The target is a GIY-YIG domain-containing protein from Chlorobium phaeobacteroides.

Target sequence: METSESTGPCSLYILYSEEADRYNAGISRDPYRRLVFHNSMERGFTSRYRPWKLLYVKEYPSRIEAQRAEKKVKSWKSRKMTEKVIKGELSV

Starting minibinder: MSPELAARVRAELERLLALLKAAGERDDSRRFAIYYTKMLEIFRKYGGPDGPFRPIAEEVQRVSEAFARQQ

Modelled complex:
């Protein structure tokens, strides 16, 4: 069943780890709670490089729009482009 | 670590823990994330579960896991 999850606002977020010197982009309806999850509960690579910092949040009207923005950011495979988004120099 | 520095760090951690719990009770994820991140940075600098503030670090872990699970 298509749920309220698919119809509500969703945000693009970008995390940074000083330890890894890496950015990690994702989407969430609550990016702040998602940050807490990444730093407290998530296993694997991201848990090795805690703490992650939330450097960017942009809310979109739907999950589909947030997904398009996430794919765009990830498609660049470019730290410089990611940094421009964070600084507000490039819109997504 | 000097006793004076340890007392100051403990006081700041206790203050942040109170703010963290209050933000969690209000479901204020933005403030929760802010206080939580500050506490993690202090633990990185002075030691967390393997350091002198272990009881506070364990409580923060429990509180943060409960908060993260609500969604």
């Amino acid at each position: 069943m298509e749920t309220s999850e698919s119809t509500g606002p969703c945000s693009l977020y970008i995390l940074y780890s000083e330890e890894a010197d890496r950015y990690n982009a994702g989407i969430s309806r609550d990016p702040y709670r998602r940050l807490v999850f990444h730093n407290s509960m998530e296993r694997g690579f991201t848990s090795r490089y805690r703490p992650w910092k939330l450097l960017y949040v942009k809310e979109y009207p739907s999950r589909i729009e947030a997904q398009r923005a996430e794919k765009k950011v990830k498609s660049w495979k470019s730290r410089k482009m990611t940094e421009k988004v964070i600084k507000g120099e490039l819109s997504v | 670590m000097s006793p004076e520095l340890a007392a100051r760090v403990r006081a700041e951690l206790e203050r942040l823990l109170a703010l963290l719990k209050a933000a969690g009770e209000r479901d204020d994820s933005r403030r929760f994330a802010i206080y939580y991140t500050k506490m993690l940075e202090i633990f990185r600098k002075y030691g967390g579960p393997d350091g002198p503030f272990r009881p506070i670090a364990e409580e923060v872990q429990r509180v943060s896991e409960a908060f993260a699970r609500q969604q």

All structures and binding effects here come from computation, not measurement.

Swapping Ser29→Lys, Arg30→Tyr, Ala68→Tyr and Arg69→Ser in the binder presumably makes it far inferior to the parent, the best design so far. In the parent, Ser29 hydrogen-bonds to target Asp30, Arg30 lies against target Tyr32, Ala68 against target Val36 and Phe37, and Arg69 against target Met41. The candidate cannot be placed reliably, so no single swap can be blamed.

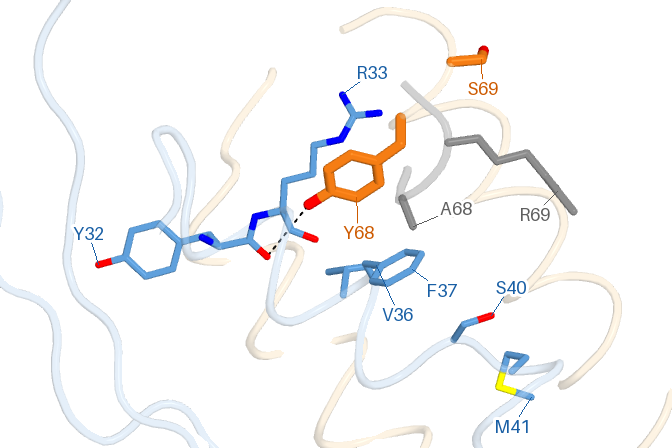
Ala68→Tyr and Arg69→Ser near target Val36, Phe37 and Met41, with old side chains gray, new ones orange and target residues blue. Throughout, dashed lines are the polar contacts of just the one model drawn; the text follows the consensus of the predictions, so the two can differ.

With Arg44→Glu in helix 2, predicted binding is on par with the parent. The salt bridge to target Glu19 goes, Glu44 only grazes target Pro51, and binder Leu40 loses touch with that proline. The bridge seems to add little here, and the parent stays.

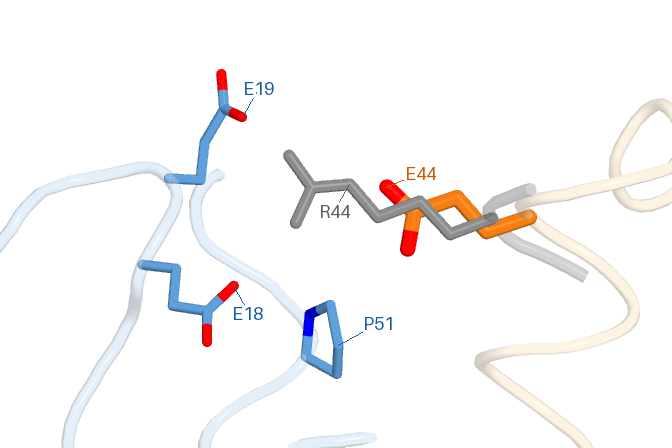
Arg44→Glu with target Glu18, Glu19 and Pro51.

Phe32→Tyr and Tyr36→Gln, both in helix 2, are expected to leave the binder holding the target more tightly. Either ring at position 32 rests on target Val36. Binder Tyr36 hydrogen-bonds to the backbone of target Asn39 and Ser40, whereas Gln36 bonds to the target's Val36 backbone and Ser40. Binder Ser29 also settles against target Tyr32 and Arg33, although binder Glu65 ends up near the like-charged target Glu42. The swaps share the credit, and this candidate becomes the parent.

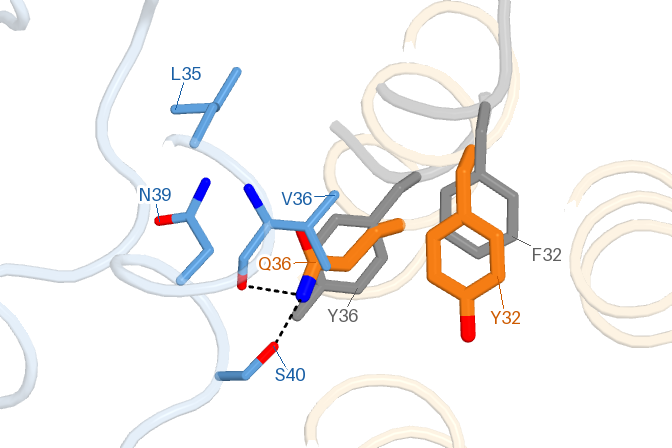
Tyr36→Gln and Phe32→Tyr with target Leu35, Val36, Asn39 and Ser40.

The prediction is that Gln36→Phe weakens binding. The ring touches target Val36 and Asn39 but can form neither of glutamine's hydrogen bonds, and binder Ser29 slips off target Tyr32. This suggests the site rewards a polar group able to reach the target helix, so Gln36 stays.

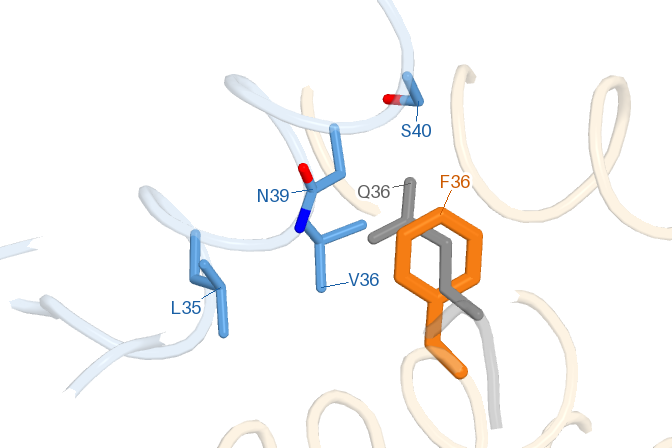
Gln36→Phe with target Val36, Asn39 and Ser40.

Applied together, Asp27→Gly, Ala33→Gln, Leu40→Val and Gln61→Asn are predicted to be highly detrimental. No dependable complex emerges. Glycine cannot keep the salt bridge from the binder's loop to target Arg33, and Gln33 adds bulk beside target Tyr32 and Leu35. The other two swaps shorten side chains that reach the target, at Asn39 and Pro51 for position 40 and at Glu42 for position 61.

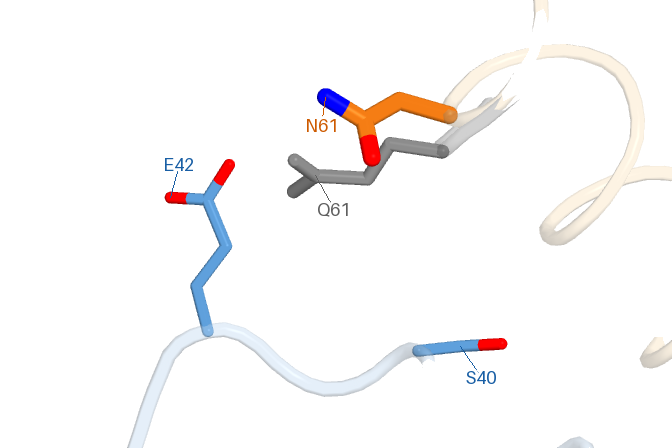
Gln61→Asn, overlaid on the parent's pose, with target Ser40 and Glu42.

Ala33→Ile alone makes the binder far inferior in predicted binding. Alanine sits in helix 2 against target Tyr32 and Leu35, while isoleucine touches Leu35 and Val36 instead. The likely problem is space: a branched side chain may crowd a spot where the two helices approach closely. Ala33 is kept.

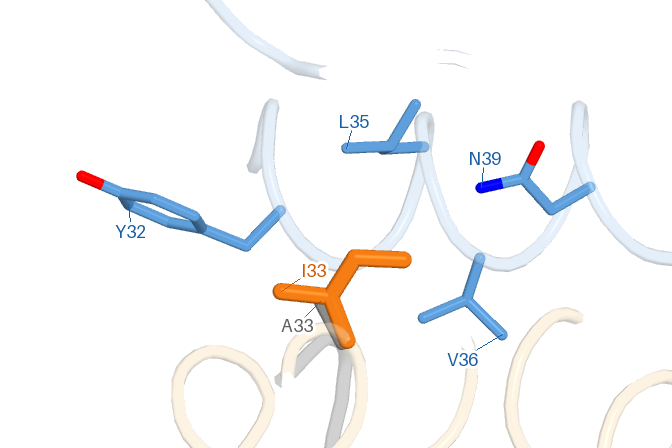
Ala33→Ile with target Tyr32, Leu35 and Val36.

With Ala18→Ser and Ser64→Ala, expected binding matches the parent's. Position 18 in helix 1 has no lasting contact with the target, and position 64 in helix 3 only brushes target Val36 and Ser40 either way. Neither swap is retained.

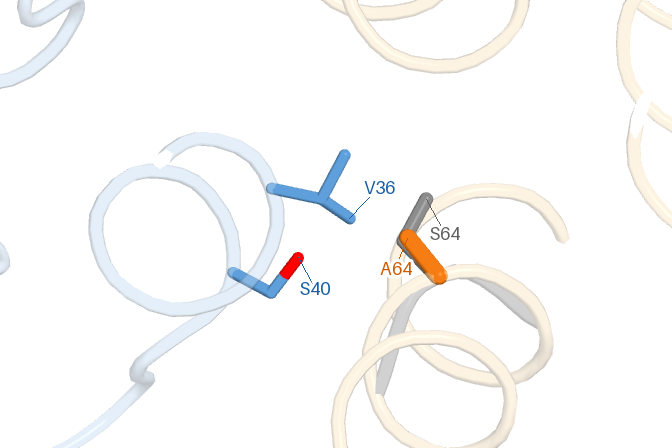
Ser64→Ala with target Val36 and Ser40.

Arg30→Met, Leu40→Phe, Arg44→Glu and Phe67→Leu probably leave the binder holding the target much less tightly, and the modelled pose is unreliable. Arg44→Glu was tolerated alone in the starting design, so suspicion falls on the others. They alter the residues lying against target Tyr32 (position 30), Asn39 and Pro51 (position 40), and Arg33 and Val36 (position 67).

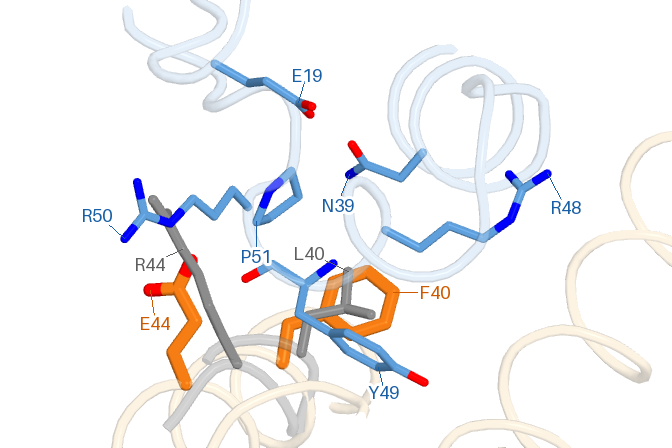
Arg44→Glu and Leu40→Phe with target Glu19, Asn39 and Pro51.

The prediction is that Thr37→Ile, in helix 2, strengthens binding. Threonine merely skims target Asn39, but isoleucine lies against target Pro51, and binder Glu41 forms a salt bridge with target Lys53. The close approach of binder Glu65 to target Glu42 also disappears. A larger nonpolar side chain plausibly suits the proline ring, and this candidate becomes the parent.

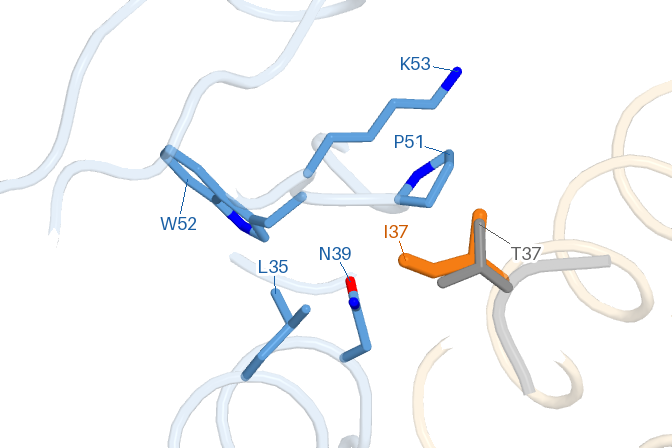
Thr37→Ile with target Asn39, Pro51 and Lys53.

Arg26→Ala, Tyr32→Val, Arg44→Lys and Asp50→Glu are together predicted to be beneficial. Binder positions 26 and 50 make no stable target contact before or after, and Val32 touches target Val36 just as the ring did. Lys44 keeps the salt bridge to target Glu19 and adds a hydrogen bond to the backbone of target Arg50. Binder Glu65 leaves target Met41 and again nears Glu42. The new bond may help, but no swap is isolated, and all four pass into the new parent.

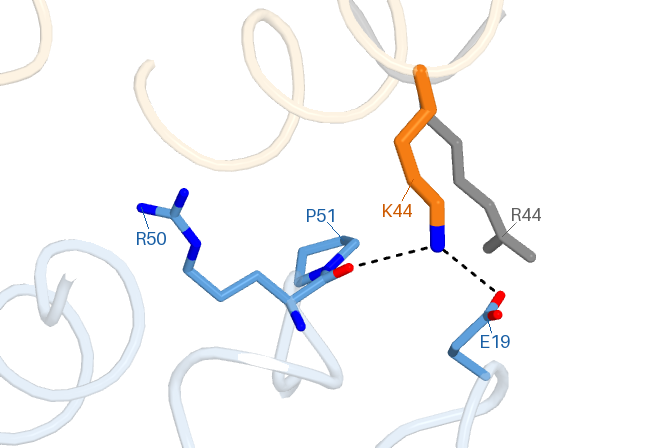
Arg44→Lys with target Glu19, Arg50 and Pro51.

Val32→Phe with Ile37→Thr presumably makes the binder inferior to the parent. Phe32 still meets target Val36, but Thr37 gives up isoleucine's contacts with target Pro51 and Lys53, and binder Glu41 loses its bridge to Lys53. This mirrors the gain from Thr37→Ile and points to position 37, though Phe32 may contribute.

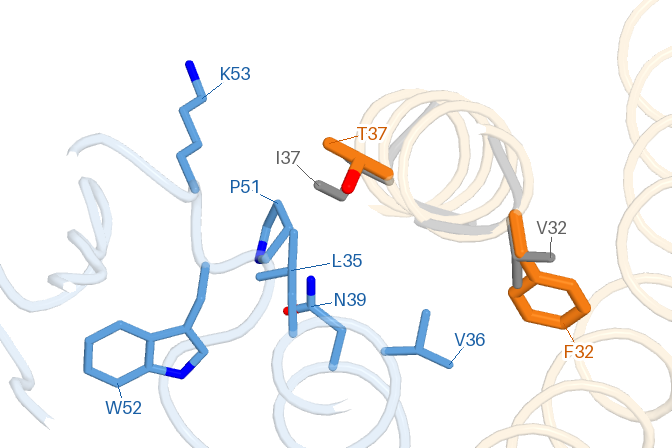
Ile37→Thr and Val32→Phe with target Val36, Pro51 and Lys53.

With Glu65→Tyr and Gln71→Glu, predicted binding is level with the parent. Tyr65 in helix 3 removes the like-charge pairing with target Glu42 and leans on target Phe37 and Ser40. Glu71, at the binder's end, still touches target Arg33 but brings negative charge near target Asp30. The effects may cancel, or both may be small. The parent stays.

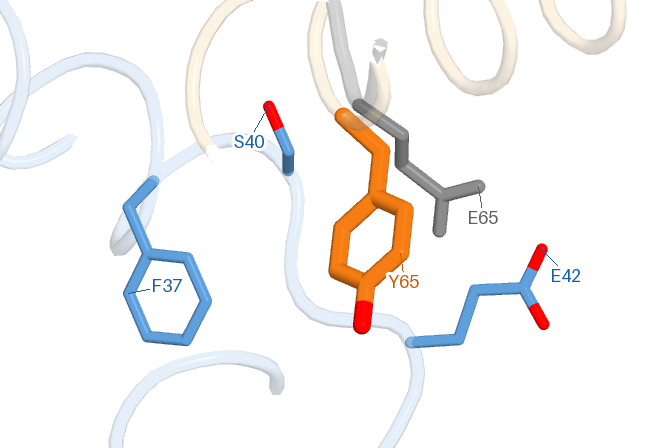
Glu65→Tyr with target Phe37, Ser40 and Glu42.

Ser29→Lys, Ala33→Leu, Leu40→Ile and Glu65→Met are expected to leave binding much weaker. The candidate finds no trustworthy position on the target. Leu33 may crowd target Leu35, as isoleucine seemed to. Lys29 also replaces a small residue tucked against target Asp30, Tyr32 and Arg33, and Ile40 changes the shape facing target Pro51.

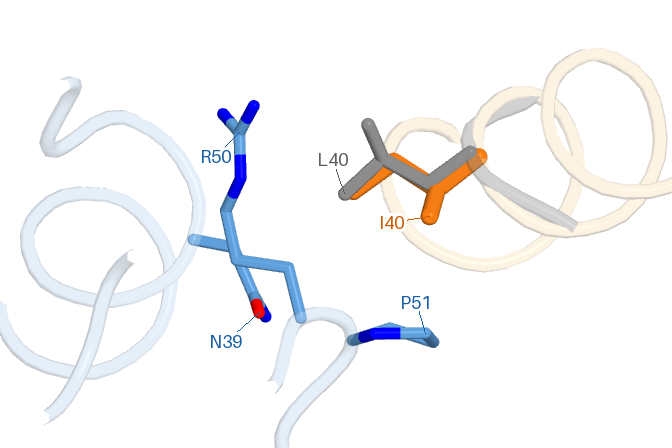
Leu40→Ile, overlaid on the parent's pose, with target Asn39, Arg50 and Pro51.

The prediction is that Ser29→Gly, Ile37→Val, Glu41→Asn and Phe67→Trp greatly weaken binding. Gly29 loses the hydrogen bond to target Asp30. Val37 keeps target Pro51 but not Lys53, and neutral Asn41 forfeits the salt bridge to that lysine. Binder Gln61 also loses its bond to the backbone of target Ser40. Trp67 preserves phenylalanine's contacts, so the lost interactions are the likelier cause.

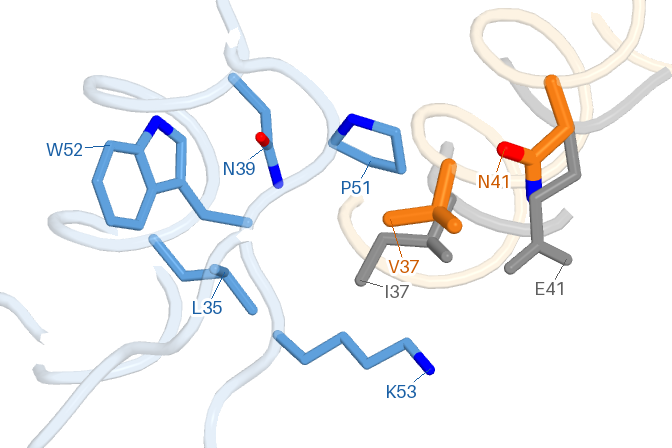
Ile37→Val and Glu41→Asn with target Pro51 and Lys53.

Gln36→Asn, Leu40→Val, Gln61→Arg and Phe67→Ala are predicted to be very detrimental. Asn36, one carbon shorter, loses both hydrogen bonds, and Val40 shifts from target Asn39 toward Arg50. Arg61 gains a salt bridge to target Glu42 but drops the bonds to target Ser40 and Arg50. Ala67 keeps only a backbone hydrogen bond to target Arg33. The new bridge apparently cannot offset these losses.

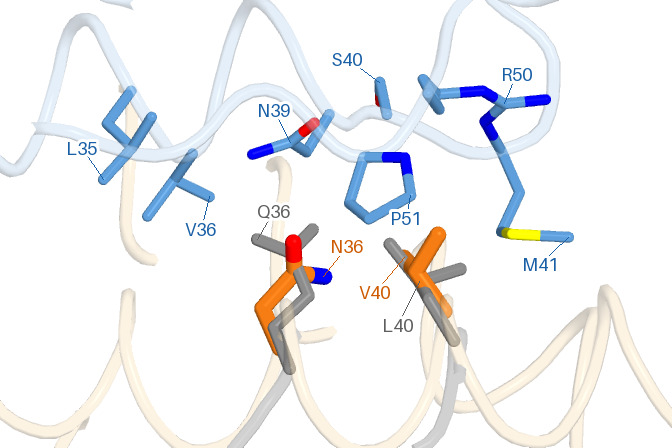
Gln36→Asn and Leu40→Val with target Val36, Asn39, Ser40, Arg50 and Pro51.

Ile37→Glu, Lys44→Met, Glu65→Ala and Phe67→Met make the binder far inferior in computed binding. Glu37 still touches target Pro51 and forms a salt bridge with target Lys53, and Ala65 removes a like-charge pairing. However, Met44 loses the links to target Glu19 and Arg50, and Met67 no longer covers target Arg33 and Val36. Losing that ring, or placing a charge against the proline, may be costly, but the effects cannot be separated.

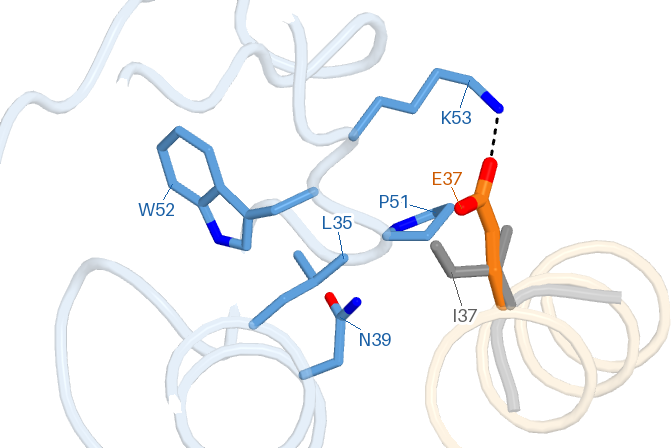
Ile37→Glu with target Pro51 and Lys53.

With Ser29→Glu, Ile37→Tyr, Leu40→Ile and Gln61→Met, predicted binding is far poorer than the parent's. The pose is too uncertain to read contacts from. Glu29 would bring like charge toward target Asp30, Tyr37 and Ile40 reshape the surface facing target Pro51, and Met61 lacks the amide that bonds to target Ser40 and Arg50.

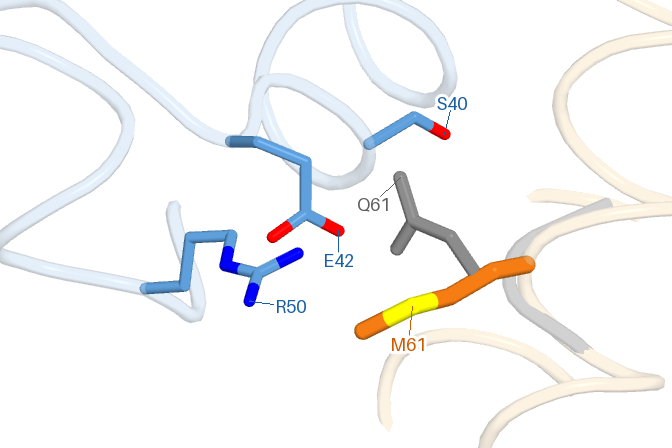
Gln61→Met, overlaid on the parent's pose, with target Ser40, Glu42 and Arg50.

The best design carries Arg26→Ala, Phe32→Val, Tyr36→Gln, Thr37→Ile, Arg44→Lys and Asp50→Glu relative to the start. It is predicted to bind far better, with a confidently modelled interface.

Final sequence: MSPELAARVRAELERLLALLKAAGEADDSRRVAIYQIKMLEIFKKYGGPEGPFRPIAEEVQRVSEAFARQQ

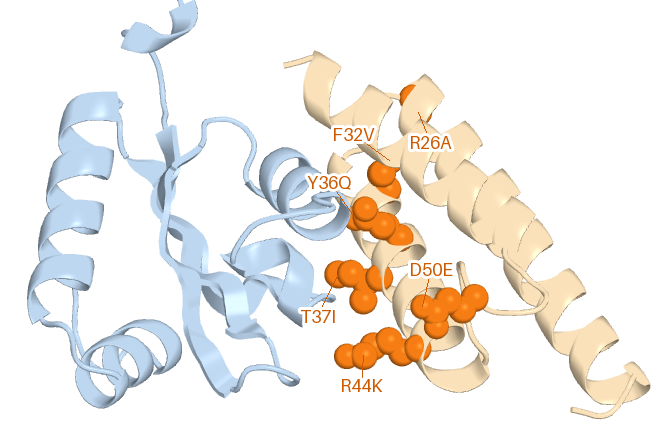
The final complex, with the target pale blue, the binder pale orange and side chains that differ from the start as orange spheres.

The predictions favor a binder whose helices 2 and 3 fit closely against the target helix spanning Tyr32 to Ser40, with helix 2 also reaching target Pro51 and Lys53. Single swaps give the clearest guidance: a small alanine at binder position 33, hydrogen-bonding glutamine at 36 and nonpolar isoleucine at 37.

Support for the rest comes from contacts and combined swaps. It favors binder Ser29 beside target Asp30, Leu40 against target Asn39 and Pro51, Gln61 bonding to target Ser40 and Arg50, and an aromatic ring at 67 over target Arg33 and Val36. Binder Asp27, Glu41 and Lys44 complement target Arg33, Lys53 and Glu19, although charge at 44 seems dispensable in the starting design. Binder position 32 accepts valine or a ring, and 64, 65 and 71 appear tolerant. The predictions argue against bulk at 33, a side chain at 36 that is too short or unable to hydrogen-bond, and replacing several established contacts at once.